Researcher: The target is a DNA-binding XRE family transcriptional regulator from Actinomycetes.

Target sequence: MSADSGTDNVVPMRPHARAPEPPLRTAIGQALREVRTAQRRTLSDVAEDAGVSMQYLSEIERGRKEASSEILQAVCGSLRIRLSDLLAQTHRVLTVGSRPMSARPPRGPVLMAA

Starting minibinder: SNKAKEILYYLAKKYGKKKALEIIDFVVNTLKEPTEEPYDDVAYVLEDYFNEEQVEEIMQALRKALN

Co-folded model of the target and the binder:
Amino acid sequence: MSADSGTDNVVPMRPHARAPEPPLRTAIGQALREVRTAQRRTLSDVAEDAGVSMQYLSEIERGRKEASSEILQAVCGSLRIRLSDLLAQTHRVLTVGSRPMSARPPRGPVLMAA
Amino acid sequence: SNKAKEILYYLAKKYGKKKALEIIDFVVNTLKEPTEEPYDDVAYVLEDYFNEEQVEEIMQALRKALN
């Protein structure tokens, strides 16, 4: 801070909270759950359509297993979305979090504490 | 307790008997041969069918029955 001499070339190497950002597989899994529940579909129904077990889909949604591209394609097919739709939702999970912003009227400090 | 019976009746009425038995079988098998976090696995699936208060009540009953 400062216009002080002798320190102007040093940039702190402390980026924001990178440790709390979820792994990509976790963000993809959360995005899948959000799309699925928005369609009011259950794990059981989507897993059956995609040809996977309910436990396996549960683990994908929770970020405990990484889905192959073939499995992601099958799940997206069951949800009737394109991969680009899933990626858009994944981006929202990574940048805004897993909750839609329209869910709750503000009564106090929420994500927009200003 | 009768919690499994209540779950079965609710699921059967709303989703059909085949789906209800499938979910109950999942719960029983998950708790009999535990995964890494079996109660979290069961709760996660039940959230598709029950509200938060119901899931909490069901999980409390399941923990009591197995302890």

Modeller: None of these binders has been made or tested, so every structure and binding effect is a prediction.

Researcher: Is binding to the target worse or better with Y44I and V45F in the binder?

Modeller: Far worse, as predicted against the starting design, our first reference. On helix 3, Y44 lies against target R33, L43, S58, E61 and R62, hydrogen-bonding to R33 and E61, while binder V45 touches target M54. The variant has no reliable binding pose. Isoleucine lacks the ring and hydroxyl, and phenylalanine may crowd M54, but their effects can't be separated.

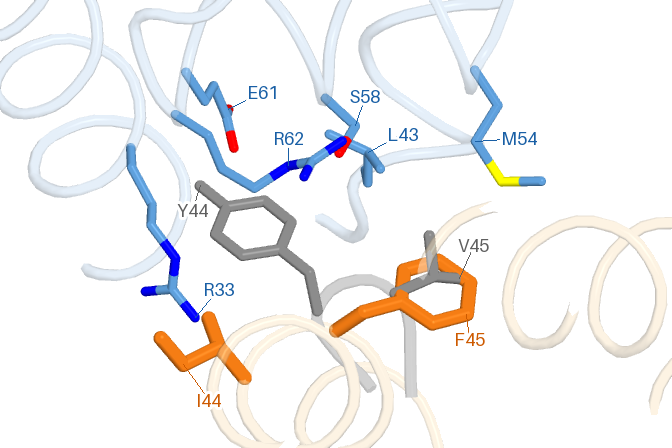
Y44I and V45F beside target R33, M54 and E61, with old side chains gray, new ones orange and target residues blue. These views use one predicted model apiece and draw its polar contacts as dashes; some don't hold up in repeat predictions, and the text doesn't count them.

Researcher: D41L with D48N: good idea or bad idea for binding?

Modeller: Bad idea; predicted binding drops sharply. Both aspartates sit on helix 3. D41 forms salt bridges with target R62 and R64 and a hydrogen bond with target Q55. D48 pairs with target R36, touches target T42 and hydrogen-bonds to the target's L43 backbone. Without these acids no convincing complex emerges, perhaps because the arginines lose their partners.

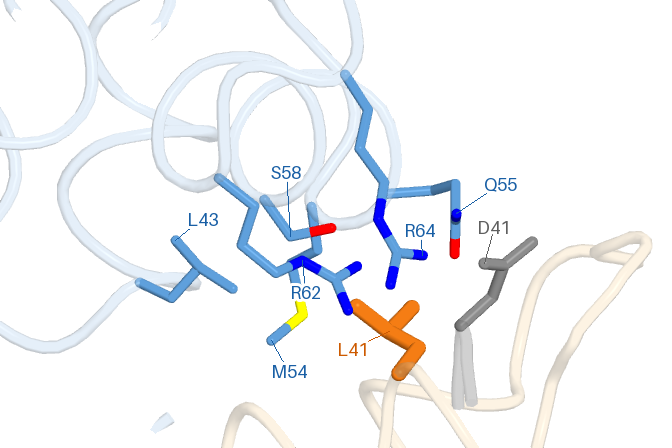
D41L near target Q55, R62 and R64.

Researcher: Does the binder bind better with D40N and Y44R?

Modeller: No, it is predicted to be far worse. D40, on helix 3, only grazes target R62 and R64, whereas Y44 is extensively engaged. The variant can't be placed with confidence. Removing an acid and adding an arginine near the target's arginines could cause repulsion, though neither swap is isolated.

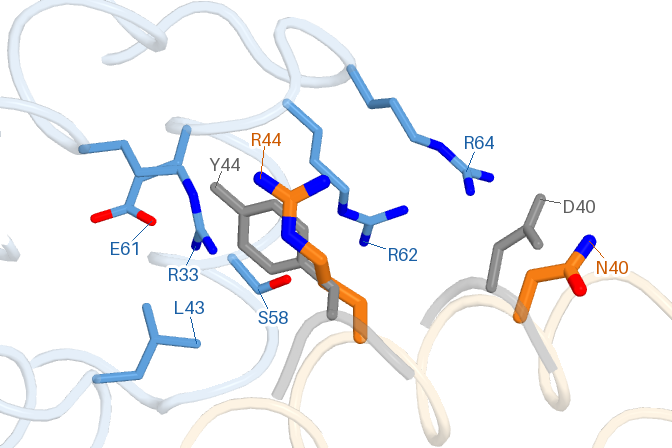
Y44R and D40N among target R33, E61, R62 and R64.

Researcher: Should F26Y be avoided?

Modeller: No, it boosts predicted binding. On helix 2, F26 rests against target M54 and Q55. Tyrosine keeps that packing and adds a hydrogen bond to Q55, which probably explains the gain. This variant becomes the reference.

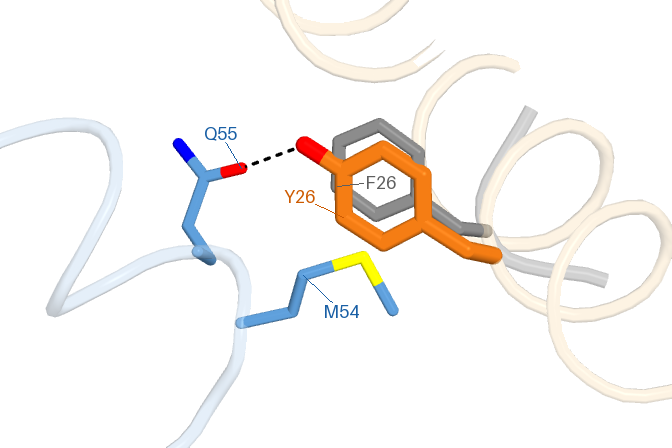
F26Y with target M54 and Q55.

Researcher: Is Y49L harmful or helpful to the complex?

Modeller: Very harmful, in the prediction. Y49, on helix 3, leans on target T42, and with leucine there is no dependable pose. The shorter side chain may fail to cover the surface that the ring reaches.

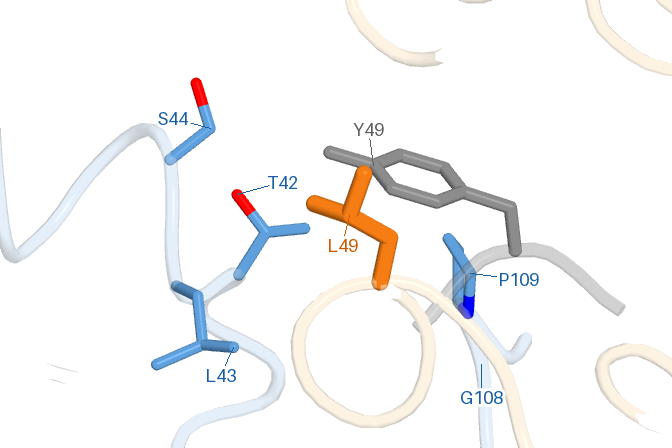
Y49L, overlaid on the reference pose, near target T42, L43 and S44.

Researcher: Does Y44Q hurt binding?

Modeller: Yes, modelled binding suffers badly. Tyrosine's packing and its hydrogen bonds to target R33 and E61 give way to an uncertain pose. Glutamine can hydrogen-bond, but like isoleucine and arginine it has no aromatic ring, which suggests this site needs a broad, flat side chain.

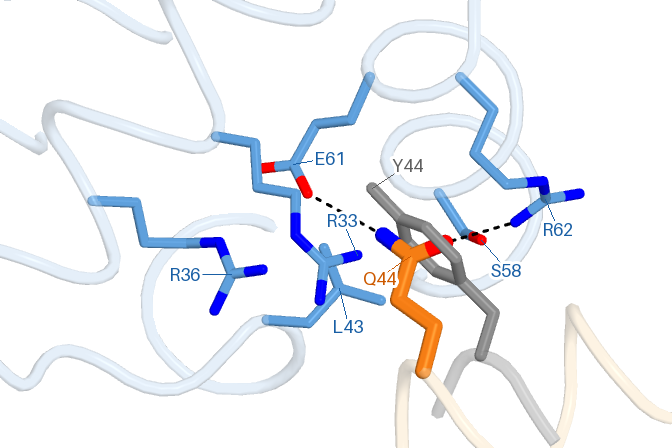
Y44Q amid target R33, L43, S58, E61 and R62.

Researcher: Is binding worse or better with A4L?

Modeller: Better, by prediction. Position 4 is on helix 1, and neither residue makes lasting contact with the target, so the contacts don't explain it. Leucine might improve the binder's own packing. The reference now carries A4L and F26Y.

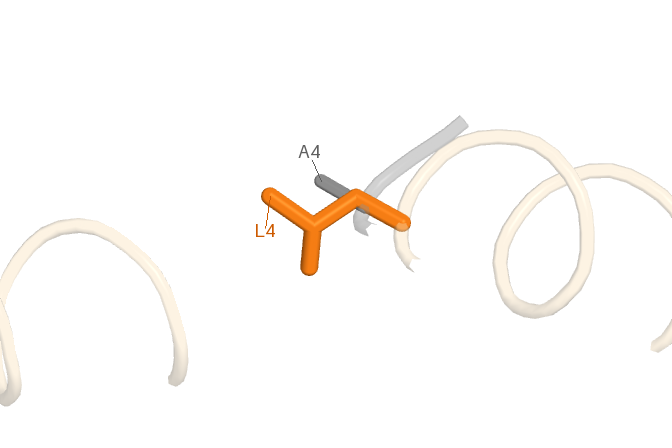
A4L, with no target residue near enough to show.

Researcher: Is E47S a good idea or a bad one?

Modeller: Neither, really; computed binding holds about steady. On helix 3, E47's salt bridge with target R33 becomes a hydrogen bond from serine, and the binder shifts position. That bond may compensate for the lost charge pairing. The reference keeps E47.

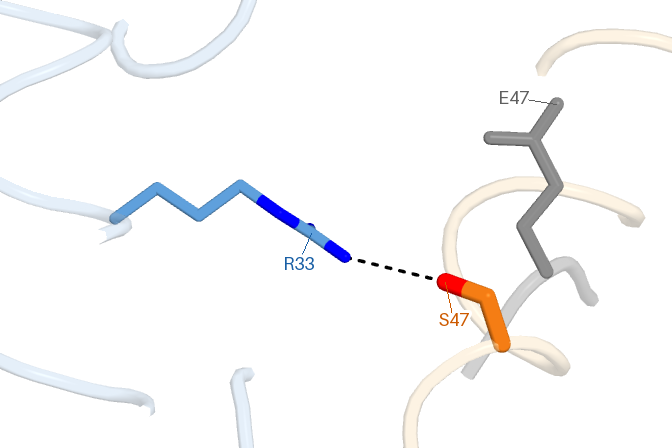
E47S next to target R33.

Researcher: Does the binder do better with D48Y?

Modeller: No, it is expected to bind far worse. Aspartate engages target R36, T42 and the L43 backbone, while the tyrosine variant finds no trustworthy pose. A bulky, neutral ring probably can't replace a small acid that reaches both an arginine and the main chain.

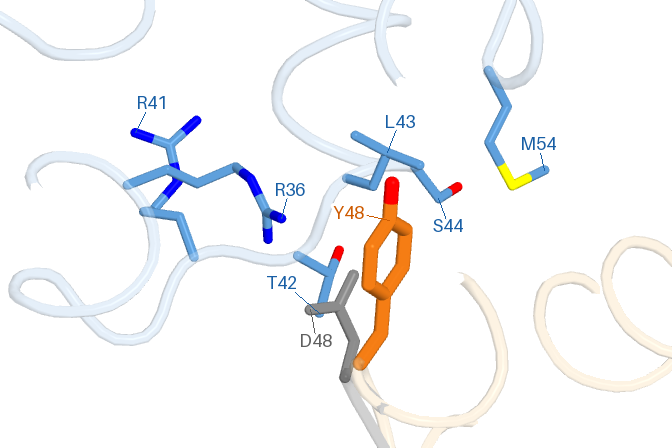
D48Y, overlaid on the reference pose, near target R36, T42 and L43.

Researcher: Should D41S be avoided?

Modeller: Yes, predicted binding falls steeply. Aspartate's salt bridges to target R62 and R64 and its bond to target Q55 are replaced by a hydrogen bond to R62. The pose moves, and binder Y26 also loses its bond to Q55. Polarity without charge seems insufficient here.

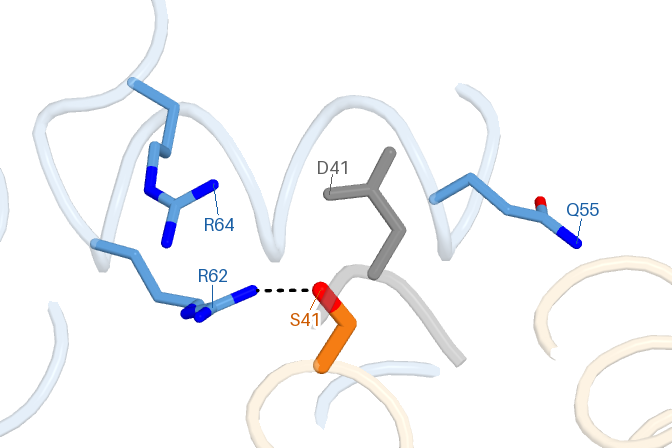
D41S with target Q55, R62 and R64.

Researcher: Is D41L, without D48N this time, harmful or helpful?

Modeller: Harmful to predicted binding, though less so than serine. Leucine gives up aspartate's polar contacts and settles against target M54 and Q55 in an altered pose. New salt bridges join binder D40 to target R62 and R64, and binder D48 to target R33, perhaps softening the loss. But helix 2 loses K19's salt bridge to target D45, E22's hydrogen bond to target S44 and I23's packing against target M54.

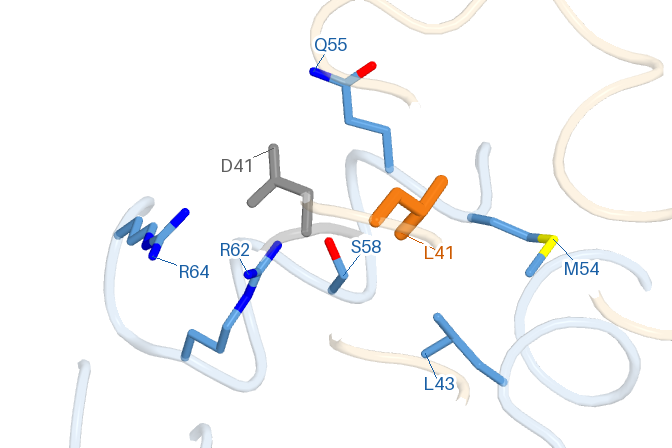
D41L beside target M54, Q55, R62 and R64.

Researcher: Does D41Q hurt binding?

Modeller: Yes, the computed loss is large. In place of aspartate's bonds, glutamine merely brushes target Q55, S58, E59 and R62. The binder shifts, its E37 gains a salt bridge to target R62, and its Y26 loses the bond to target Q55. Again, the missing charge is a likely cause.

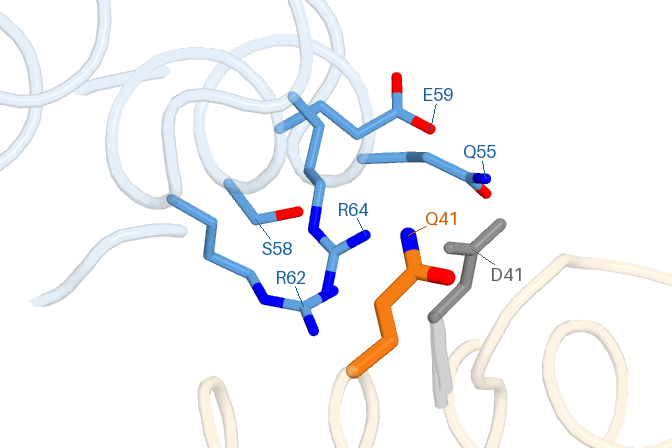
D41Q near target Q55, S58, E59 and R62.

Researcher: Is binding worse or better with E47D?

Modeller: Neither; the prediction is essentially unchanged. The shorter acid keeps the salt bridge to target R33. Together with serine, this suggests a tolerant position. E47 stays in the reference.

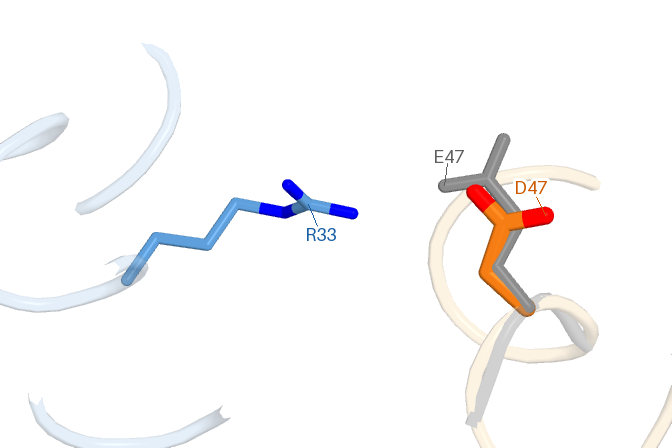
E47D next to target R33.

Researcher: E37D with Y49L: good idea or bad?

Modeller: Bad idea; modelled binding drops a long way. E37, in a binder loop, pairs with target R64, but aspartate holds no steady contact. L49 only skims target T42, where tyrosine packed. Binder D40 gains salt bridges to target R62 and R64, apparently too little to compensate. Y49L was already very damaging alone, so E37D's share is unclear.

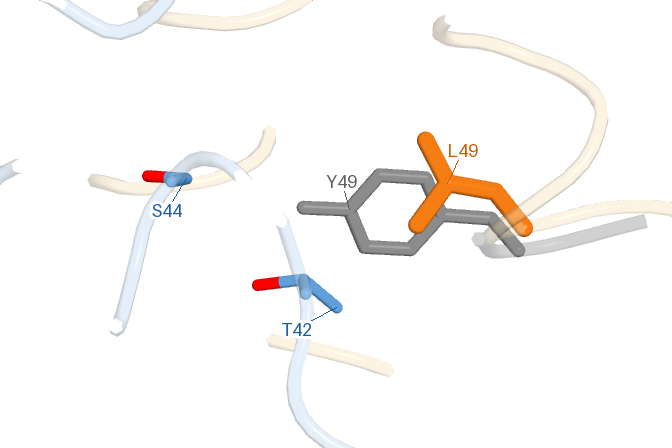
Y49L with target T42 and S44.

Researcher: Does the binder bind better with D41Y?

Modeller: No, far worse in the prediction. Tyrosine lies against target R62 and R64 and hydrogen-bonds to R64, but the salt bridges are gone, and neither it nor binder Y26 hydrogen-bonds to target Q55. Small or large, every neutral replacement tried falls short of aspartate.

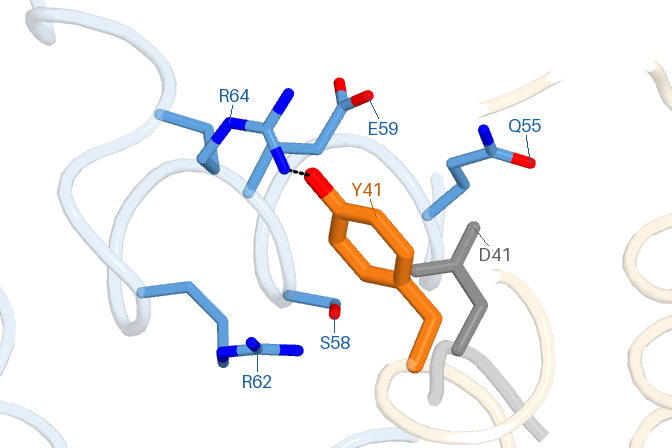
D41Y among target Q55, R62 and R64.

Researcher: Should K18E with I23V be avoided?

Modeller: No, the pair improves predicted binding and joins the reference. Both are on helix 2. K18 has marginal contact with target E48, while E18 makes no consistent contact. Valine touches target M54 as isoleucine did, and binder E22 loses its hydrogen bond to target S44. These contacts don't account for the gain, and neither swap can be credited alone.

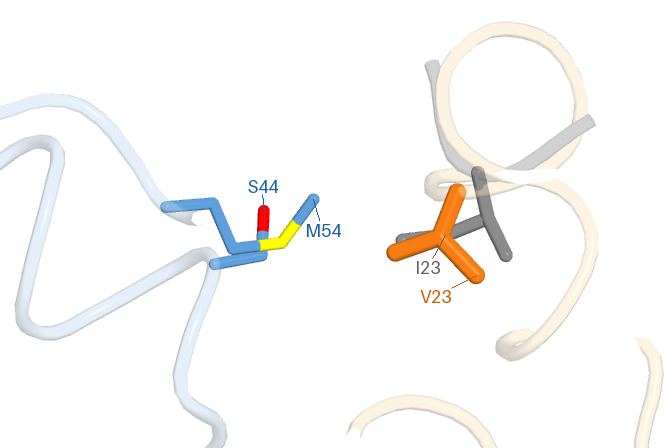
I23V near target S44 and M54.

Researcher: Which design is best overall?

Modeller: The one carrying A4L, K18E, I23V and F26Y. It is predicted to bind far better than the start, with a confidently modelled interface.

Its sequence: SNKLKEILYYLAKKYGKEKALEVIDYVVNTLKEPTEEPYDDVAYVLEDYFNEEQVEEIMQALRKALN

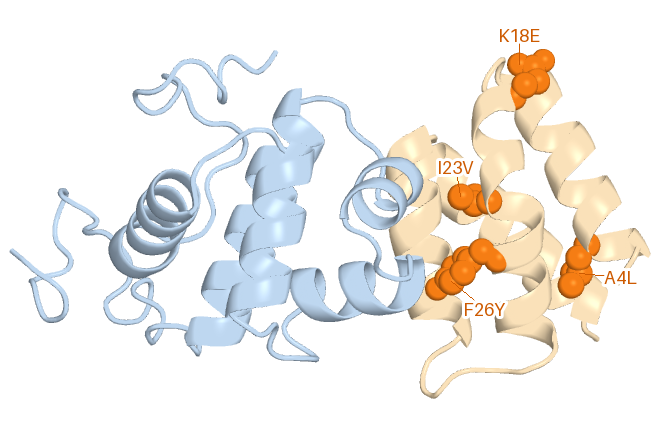
The whole final complex, with the target pale blue, the binder pale orange and side chains that differ from the start as orange spheres.

Researcher: What does this target want from a binder?

Modeller: The predictions favor acids facing its arginines, with aromatic rings packed alongside. Binder helix 3 carries most of the interface: aspartate at 41 for target R62, R64 and Q55; tyrosine at 44 for the patch around target L43 and E61; aspartate at 48 for target R36 and the L43 backbone; and tyrosine at 49 for target T42.

On helix 2, they favor tyrosine at 26, which both packs and hydrogen-bonds to target Q55. The best design also keeps an aliphatic side chain at 23 against target M54, a loop glutamate at 37 reaching target R64, and leucine at 4, away from the interface. Position 47 accepts either acid or serine opposite target R33. The swaps to avoid, on these predictions, are those that remove the charge at binder positions 41 or 48, or the ring at 44 or 49.